Designing a nanobody against toxin ParE1/3/4

The target is toxin ParE1/3/4 from Microcella.

Target sequence: MSGAGRLLRVAAEAKDDLRQLLEWSGTSYGPGARDDYEELIEQAIMALLANPEVQGSRRRDELSRGVRSFHLRGVLRRTVSDPRHALYFRYDDRTLTLLRVLHERQDPRL

Starting nanobody, numbered sequentially along the chain: EVQLVESGGGLVQAGGSLRLSCVASGISLNSRLHAWYRQPPGNERDWVATISRGEILYADSVKGRFTVSRDNAKNTLYLQMNSLEPEDTATYYCWDLYNQIWGQGTLVTVSS

Modelled complex:
């Protein structure tokens, strides 16, 4: 059953990461920038739901078994020119779990 | 309080059509990521479609037959289902990414 799609789960930490990132983008660069970054993150999530091993998805087993990352610059046709964040996730046949959304300068070993 | 409420389910003959609605309250759909899932009787919940600000993805099993749309003024997400097959029988759920909430579901039964 390839391409059947997965249930998307968002860990509590990733929910907090998203809230903080989007709030920071809005207060620092305005609501338009926030909306553009939100769309970028959503495009990345949609790409991973279509194929968790899409181009730009990287194994990160050194962080924890089964973890992968996807840097937002890997989103093809994007409006944000220089995104600096990556998604960290795990998946199985039924579920894709978003674990963290971190700036590239943050330490992902959490 | 944030809620998603699905409606529009029912009994329909194979080949027929239904339109499901998901009305959001307490949040704005506002072009944010939302999804439709379904749970066939006795089976696990399956992905149907995901909608974001201008991009929609469909499961292969529903492509060409189902269409997702959104009316931001009514804060409502729609699932138009055409050419229904008995295998489409399921409880259909809408889902919101940012609040991690599900609706109560609406049952669609497709008879042969």
């Amino acid at each position: 059953m390839s391409g059947a799609g997965r249930l998307l789960r968002v860990a509590a930490e990733a929910k907090d990461d998203l809230r903080q990132l989007l709030e920071w983008s809005g207060t620092s660069y305005g609501p338009g920038a926030r909306d553009d970054y939100e769309e970028l993150i959503e495009q990345a999530i949609m790409a991973l739901l279509a194929n968790p091993e899409v181009q730009g998805s990287r194994r990160r087993d050194e962080l924890s078994r089964g973890v992968r990352s996807f840097h937002l610059r890997g989103v093809l046709r994007r409006t944000v020119s220089d995104p600096r964040h990556a998604l960290y996730f795990r998946y199985d046949d039924r579920t894709l779990t978003l674990l963290r959304v971190l700036h590239e300068r943050q330490d992902p070993r959490l | 309080e944030v809620q998603l409420v699905e409606s529009g389910g029912g009994l329909v003959q194979a080949g027929g059509s239904l339109r499901l609605s998901c009305v959001a309250s307490g949040i704005s759909l506002n072009s944010r990521l939302h999804a439709w899932y379904r749970q066939p009787p006795g089976n696990e919940r399956d992905w149907v479609a995901t909608i974001s600000r201008g991009e929609i993805l469909y499961a292969d099993s529903v492509k060409g037959r189902f269409t997702v749309s959104r009316d931001n003024a009514k804060n409502t997400l729609y699932l138009q289902m055409n050419s229904l097959e008995p295998e489409d029988t399921a409880t259909y759920y809408c889902w919101d990414l940012y609040n991690q909430i599900w609706g109560q579901g609406t049952l669609v039964t497709v008879s042969s």

All structures and binding changes here come from computer prediction rather than laboratory measurement.

Problem: Where does the nanobody mutation E55Y land relative to the starting design?

Solution: Below it in predicted binding. E55, in CDR2, rests against target M46. With a bulky aromatic ring in its place, the binder has no reliable modelled position, so the cause is unclear. The starting design remains the current lead.

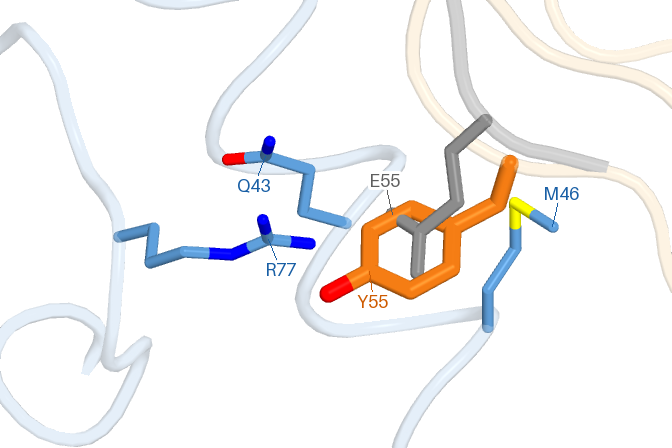
E55Y near target Q43, M46 and R77, with the old side chain in gray, the new one in orange and target residues in blue. Throughout, dashed lines are the polar contacts of just the one model drawn; the text goes by what most predictions agree on, which may be fewer bonds.

Problem: What happens to binding with T50K+S52N?

Solution: It is predicted to fall sharply. Both original CDR2 residues are small and touch target M46, while the variant cannot be placed with confidence. A long, charged lysine may suit this greasy surface poorly, but neither mutation is isolated. Both are dropped.

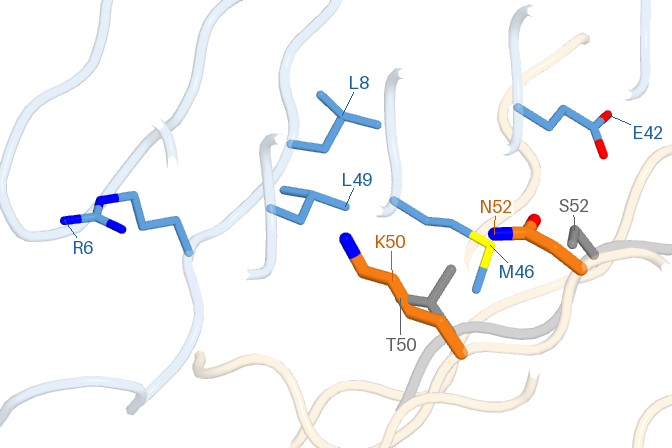
T50K+S52N laid onto the earlier design's pose, with target R6, L8, E42, M46 and L49.

Problem: Is binding preserved, improved or reduced following L97F?

Solution: Improved, by prediction. In CDR3, L97 only grazes target L8, V10 and I45. Phenylalanine presses against all three and reaches target L18 and L98, suggesting that its ring fills a hydrophobic pocket that leucine leaves partly empty. Binder R53 and Y98 also gain hydrogen bonds. This design becomes the current lead.

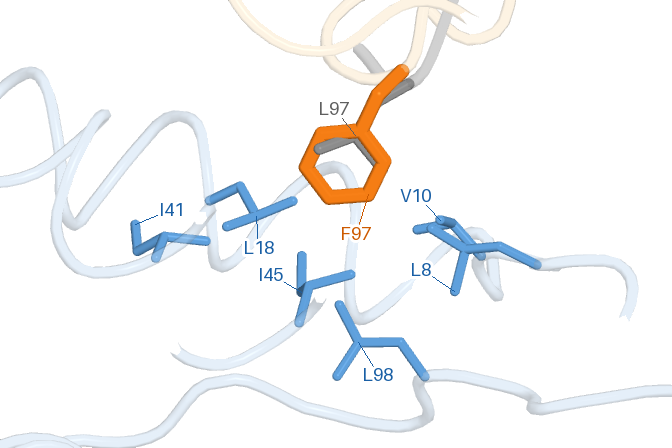
L97F among target L8, V10, L18, I41, I45 and L98.

Problem: Is binding impaired by N99I?

Solution: No, it is expected to hold. N99, in CDR3, makes a backbone hydrogen bond to target K15, whereas isoleucine keeps no lasting contact. That bond seems dispensable. With nothing gained, N99 stays.

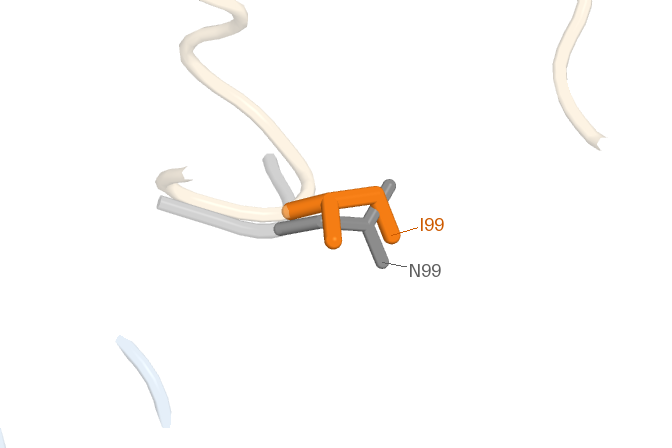
N99I, with no target residue close enough to be drawn.

Problem: Does T50H loosen the binder's hold on the target?

Solution: No, the modelled hold becomes firmer. Histidine keeps threonine's contact with target M46, reaches target L49 and hydrogen bonds to the backbone of target R6. Its ring, able both to pack and to bond, may suit this spot, though several contacts elsewhere shift too. This design is now the current lead.

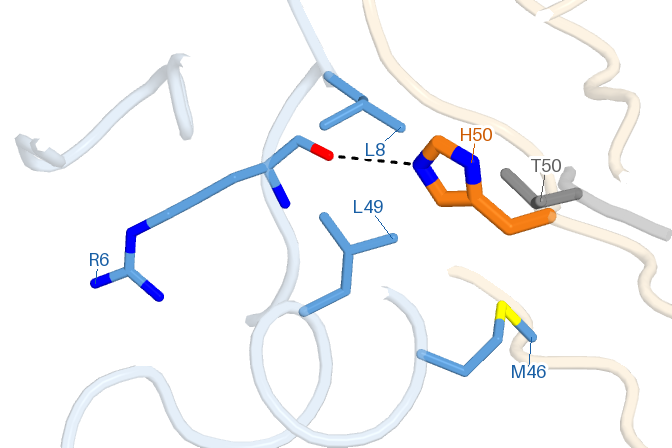
T50H beside target R6, L8, M46 and L49.

Problem: Where does H50R land relative to the current lead?

Solution: Far below it in predicted binding. Histidine's contacts with target R6, M46 and L49 give way to an uncertain placement of the whole binder. Together with the lysine design, this suggests that a long, positive side chain fits badly here. H50 stays.

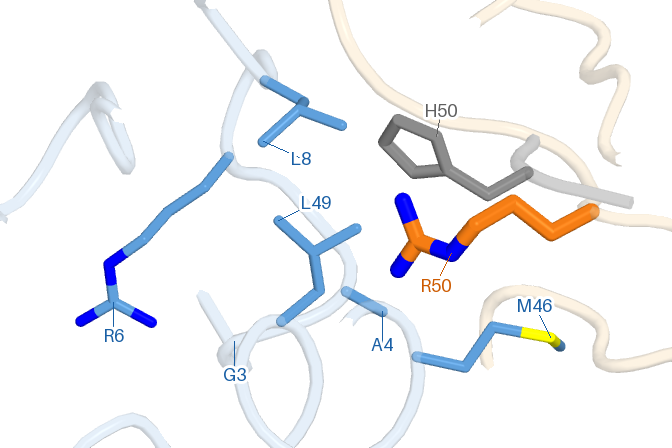
H50R with target G3, A4, R6, L8, M46 and L49.

Problem: What happens to binding with H50G+E55S?

Solution: It likely stays put. Glycine gives up histidine's contacts with target R6 and L49 and only brushes target M46, while S55 touches M46 as glutamate did. Binder L33 and W47 now meet M46 too, perhaps compensating. The current lead is unchanged.

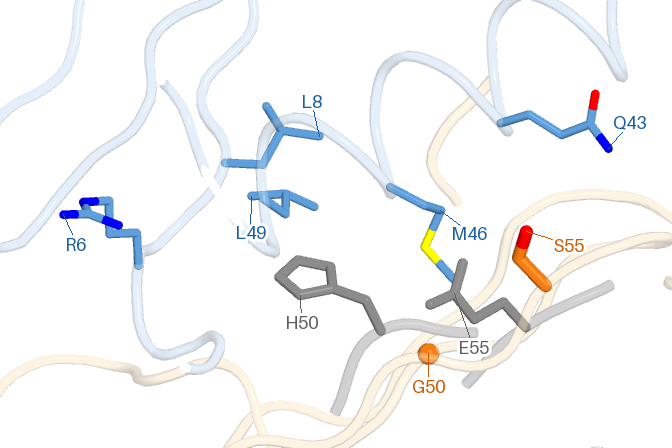
H50G+E55S near target R6, L8, Q43, M46 and L49.

Problem: Is binding preserved, improved or reduced following L33I+L57F?

Solution: Reduced, in the prediction. In CDR1, isoleucine keeps leucine's packing against target E42 and I45 and adds M46, but loses the backbone hydrogen bond to E42. In CDR2, F57 touches target M46 and A50 just as leucine did, while binder E55 leaves M46. The lost bond may matter, but either mutation could be responsible. Neither is kept.

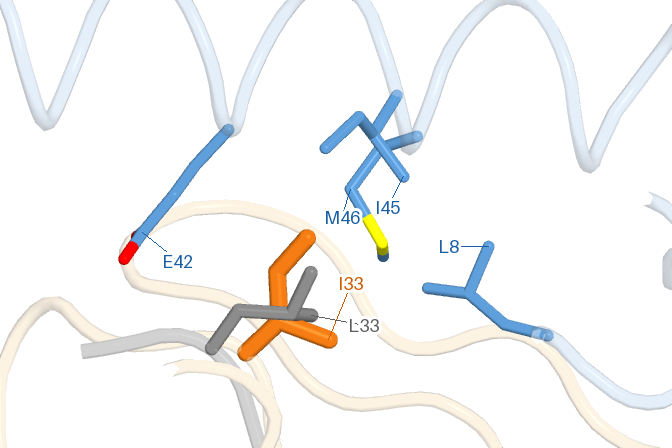
L33I beside target L8, E42, I45 and M46.

Problem: Is binding impaired by L33D?

Solution: Yes, the predicted loss is large. Leucine lies against target E42 and I45, and with aspartate no dependable complex emerges. A negative charge beside a glutamate and a nonpolar side chain probably brings repulsion and poor packing together. L33 stays.

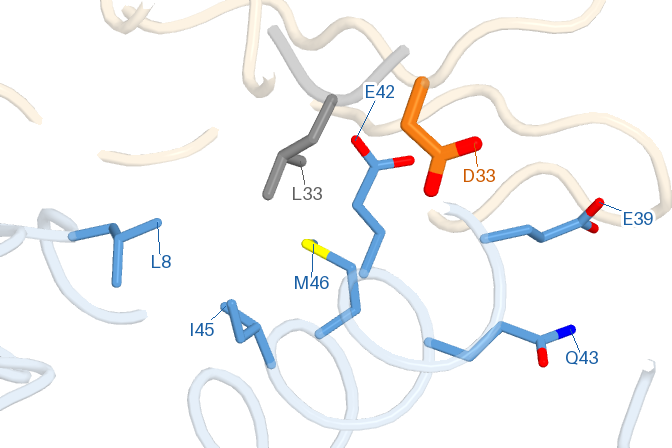
L33D with target L8, E39, E42, Q43, I45 and M46.

Problem: Does Y98W weaken the binder's grip?

Solution: No, the computed grip tightens. In CDR3, tyrosine touches target L22 and E38. Tryptophan keeps both, adds target L18, I41 and E42, and hydrogen bonds to E42. Its broad ring and NH group seem well matched to a site where nonpolar and acidic residues meet. This design becomes the current lead.

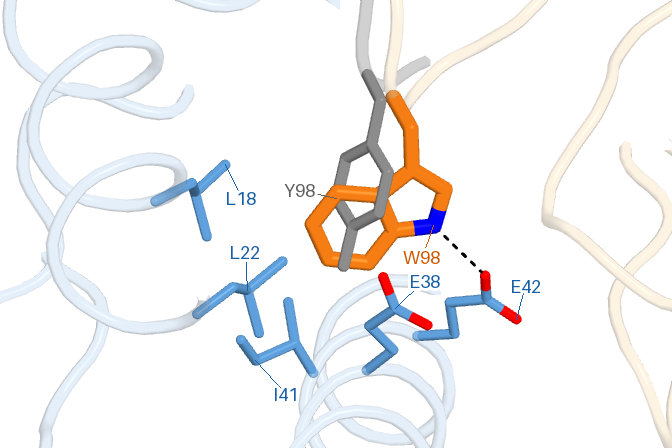
Y98W against target L18, L22, E38, I41 and E42.

Problem: Where does H50T+G54D land relative to the current lead?

Solution: On par in predicted binding. Threonine keeps target M46 but loses L49. In CDR2, G54 has no stable contact, and aspartate brings a negative charge close to target E39. Both changes look unfavorable, so the contacts do not explain the tie. Neither is adopted.

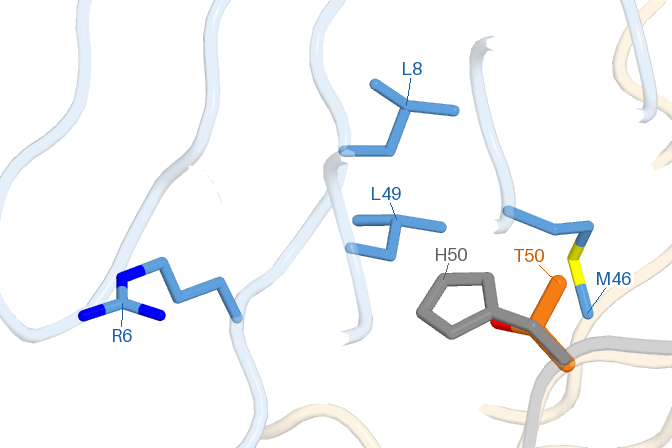
H50T near target R6, L8, M46 and L49.

Problem: What happens to binding with I56L+F97R?

Solution: It is expected to drop steeply. I56, in CDR2, hardly meets target M46, whereas F97 nestles among target L8, V10, L18 and I45. The variant has no trustworthy modelled position. Burying arginine's charge in that pocket is the likelier cause, though it is not tested alone. Both mutations are discarded.

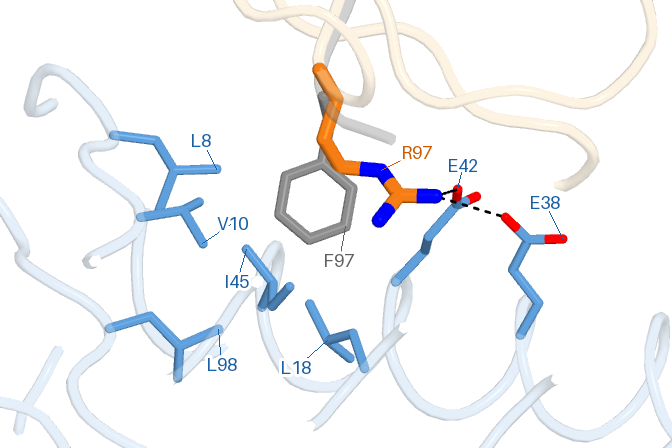
F97R among target L8, V10, L18, E38, E42, I45 and L98.

Problem: Is binding preserved, improved or reduced following R53P+F97Y?

Solution: Greatly reduced, by prediction. Proline removes the salt bridge from CDR2 to target E39. Y97 hydrogen bonds to target E42 but loses L18, while binder W98 loses its own bond to E42 and its packing on target E38 and I41. The added hydroxyl may disturb the neighboring tryptophan, but proline could contribute as well. The current lead stands.

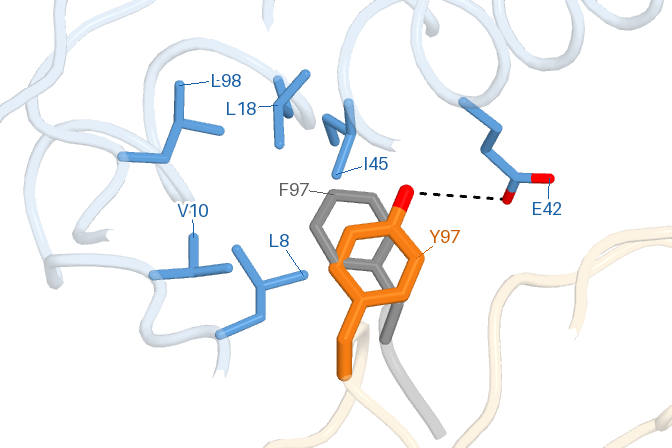
F97Y with target L8, V10, L18, E42, I45 and L98.

Problem: Is binding impaired by H50T alone?

Solution: No, it is predicted to be preserved. Threonine again keeps target M46 and loses L49, while binder F97 picks up target I41. Histidine's earlier advantage is not evident now, perhaps because W98 has strengthened the modelled interface. H50 is retained.

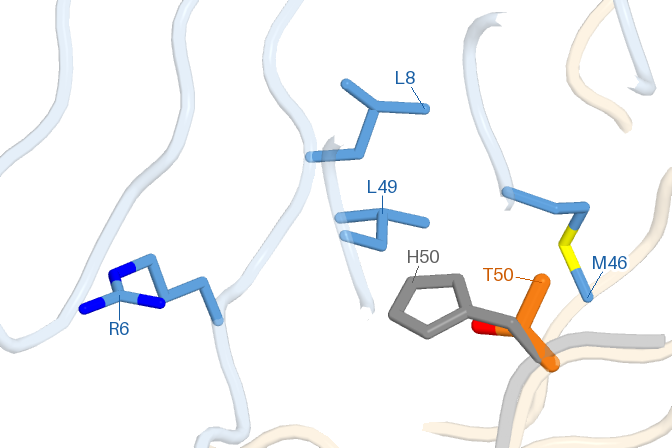
H50T beside target R6, L8, M46 and L49.

Problem: Does I51G+L57I loosen the binder's hold?

Solution: Yes, the modelled hold weakens. Position 51, in CDR2, only skims target M46 with either residue. I57 keeps target M46 and L49 but loses A50. That lost contact could matter, or glycine could remove support from within the nanobody. The two effects cannot be separated, and both mutations are dropped.

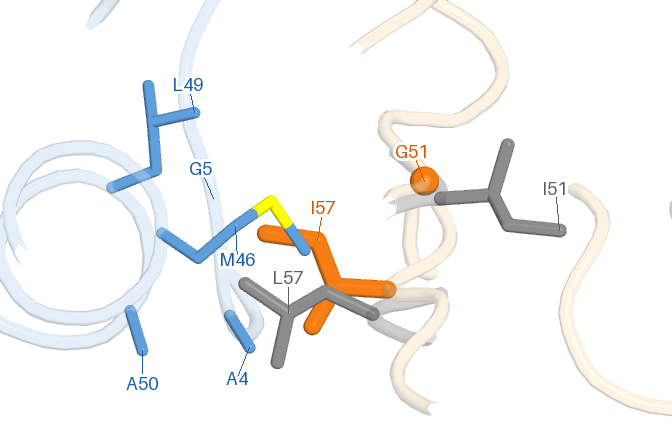
L57I and I51G with target A4, G5, M46, L49 and A50.

Problem: Where does L33I+S52G land relative to the current lead?

Solution: Below it in predicted binding. I33 retains packing on target E42, I45 and M46 but again loses the backbone hydrogen bond to E42. Glycine also gives up most of serine's contact with M46. Two setbacks involving L33I suggest that branching next to the backbone is unhelpful here, though it never appears alone. The current lead is unchanged.

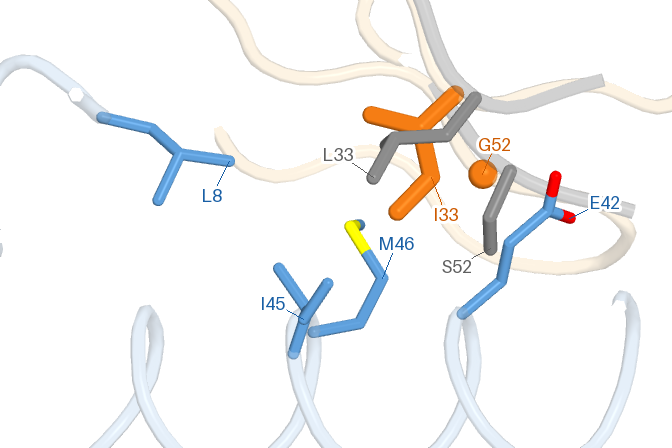
L33I+S52G near target L8, E42, I45 and M46.

Problem: What happens to binding with R53K+A59L?

Solution: It likely goes up. Lysine keeps arginine's salt bridge to target E39, with less packing. Position 59, in CDR2, makes no persistent contact before or after. Binder R32, in CDR1, gains packing on target E38 and E42 and a salt bridge to E42. The slimmer lysine may give R32 room, but neither mutation can be credited separately. Both enter the current lead.

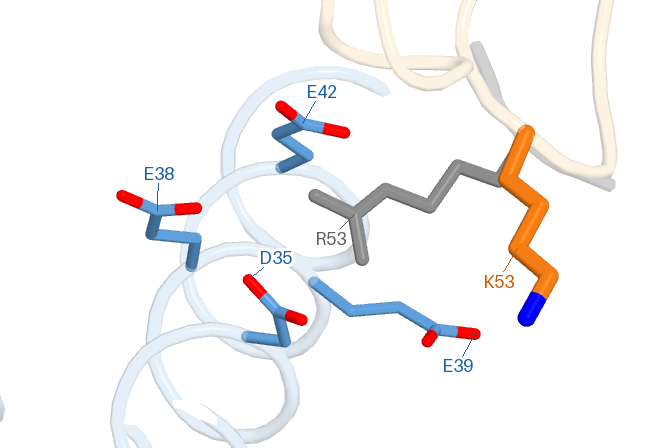
R53K beside target D35, E38, E39 and E42.

Problem: Is binding preserved, improved or reduced following S31Q+F97I?

Solution: Heavily reduced, in the prediction. Position 31, in CDR1, remains at the fringe of target E42. I97 touches only target L8, giving up V10, L18, I45 and L98, and binder R32 loses its salt bridge to E42. Like leucine, isoleucine seems too small for the pocket, although S31Q may play a part. Neither is kept.

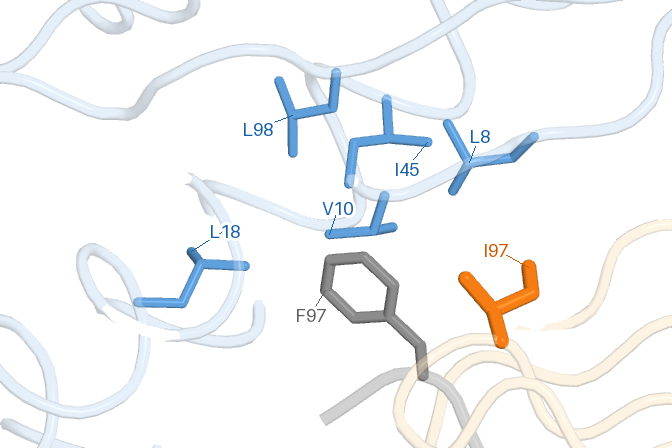
F97I among target L8, V10, L18, I45 and L98.

Problem: Is binding impaired by F97Y+W98L?

Solution: Yes, it is predicted to weaken. Y97 keeps target L18 and I45 and meets E42, but loses L8, V10 and L98. Leucine at binder position 98 keeps target L18 and L22 but loses E38, I41 and E42, including the hydrogen bond. Binder R32 also parts from E42. Thinner packing at both positions plausibly explains the decline, and the current lead stands.

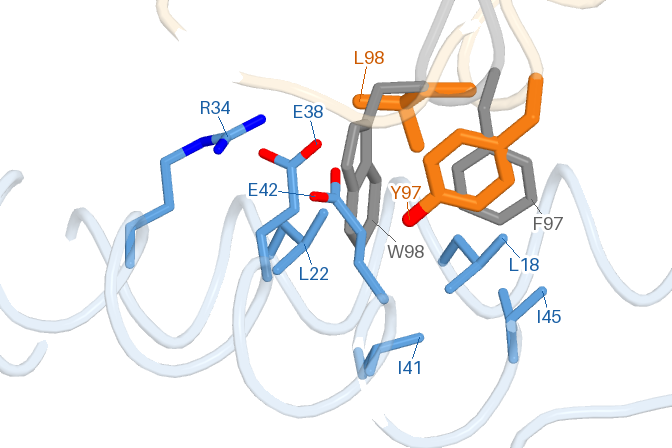
F97Y+W98L with target L18, L22, R34, E38, I41, E42 and I45.

The best design overall carries T50H+R53K+A59L+L97F+Y98W. Its predicted binding is far better than the starting design's, and its interface is modelled with confidence.

Final sequence: EVQLVESGGGLVQAGGSLRLSCVASGISLNSRLHAWYRQPPGNERDWVAHISKGEILYLDSVKGRFTVSRDNAKNTLYLQMNSLEPEDTATYYCWDFWNQIWGQGTLVTVSS

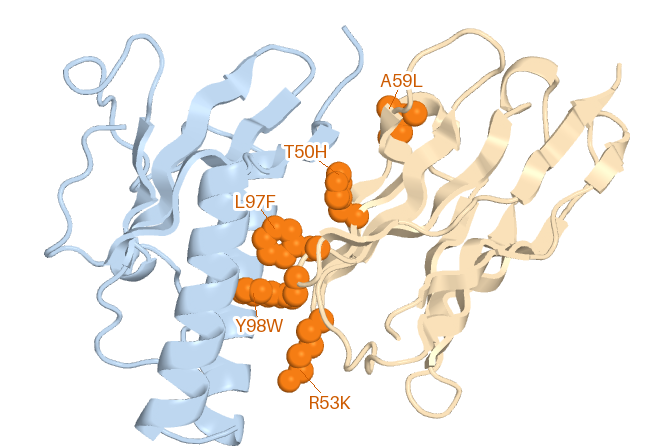
The final complex, with the target in pale blue, the binder in pale orange and side chains that differ from the start as orange spheres.

For this target, the predictions favor two aromatic residues in CDR3: phenylalanine at 97, filling the pocket of target L8, V10, L18, I45 and L98, and tryptophan at 98, covering target L18, L22 and I41 while bonding to E42. They also favor leucine at binder 33, against target E42 and I45, and leucine at 57, over target M46, L49 and A50. Binder R32 and K53 supply positive charge for the acidic target E38, E39 and E42. Framework Y37 and W47, never varied, contact the target's N-terminal stretch.

Binder position 50 accepts histidine or a small residue, but the predictions disfavor lysine or arginine there, aspartate at 33 and tyrosine at 55. On the evidence of paired mutations, they also weigh against isoleucine at 33, a smaller, hydroxyl-bearing or charged side chain at 97, and trading tryptophan for leucine at 98.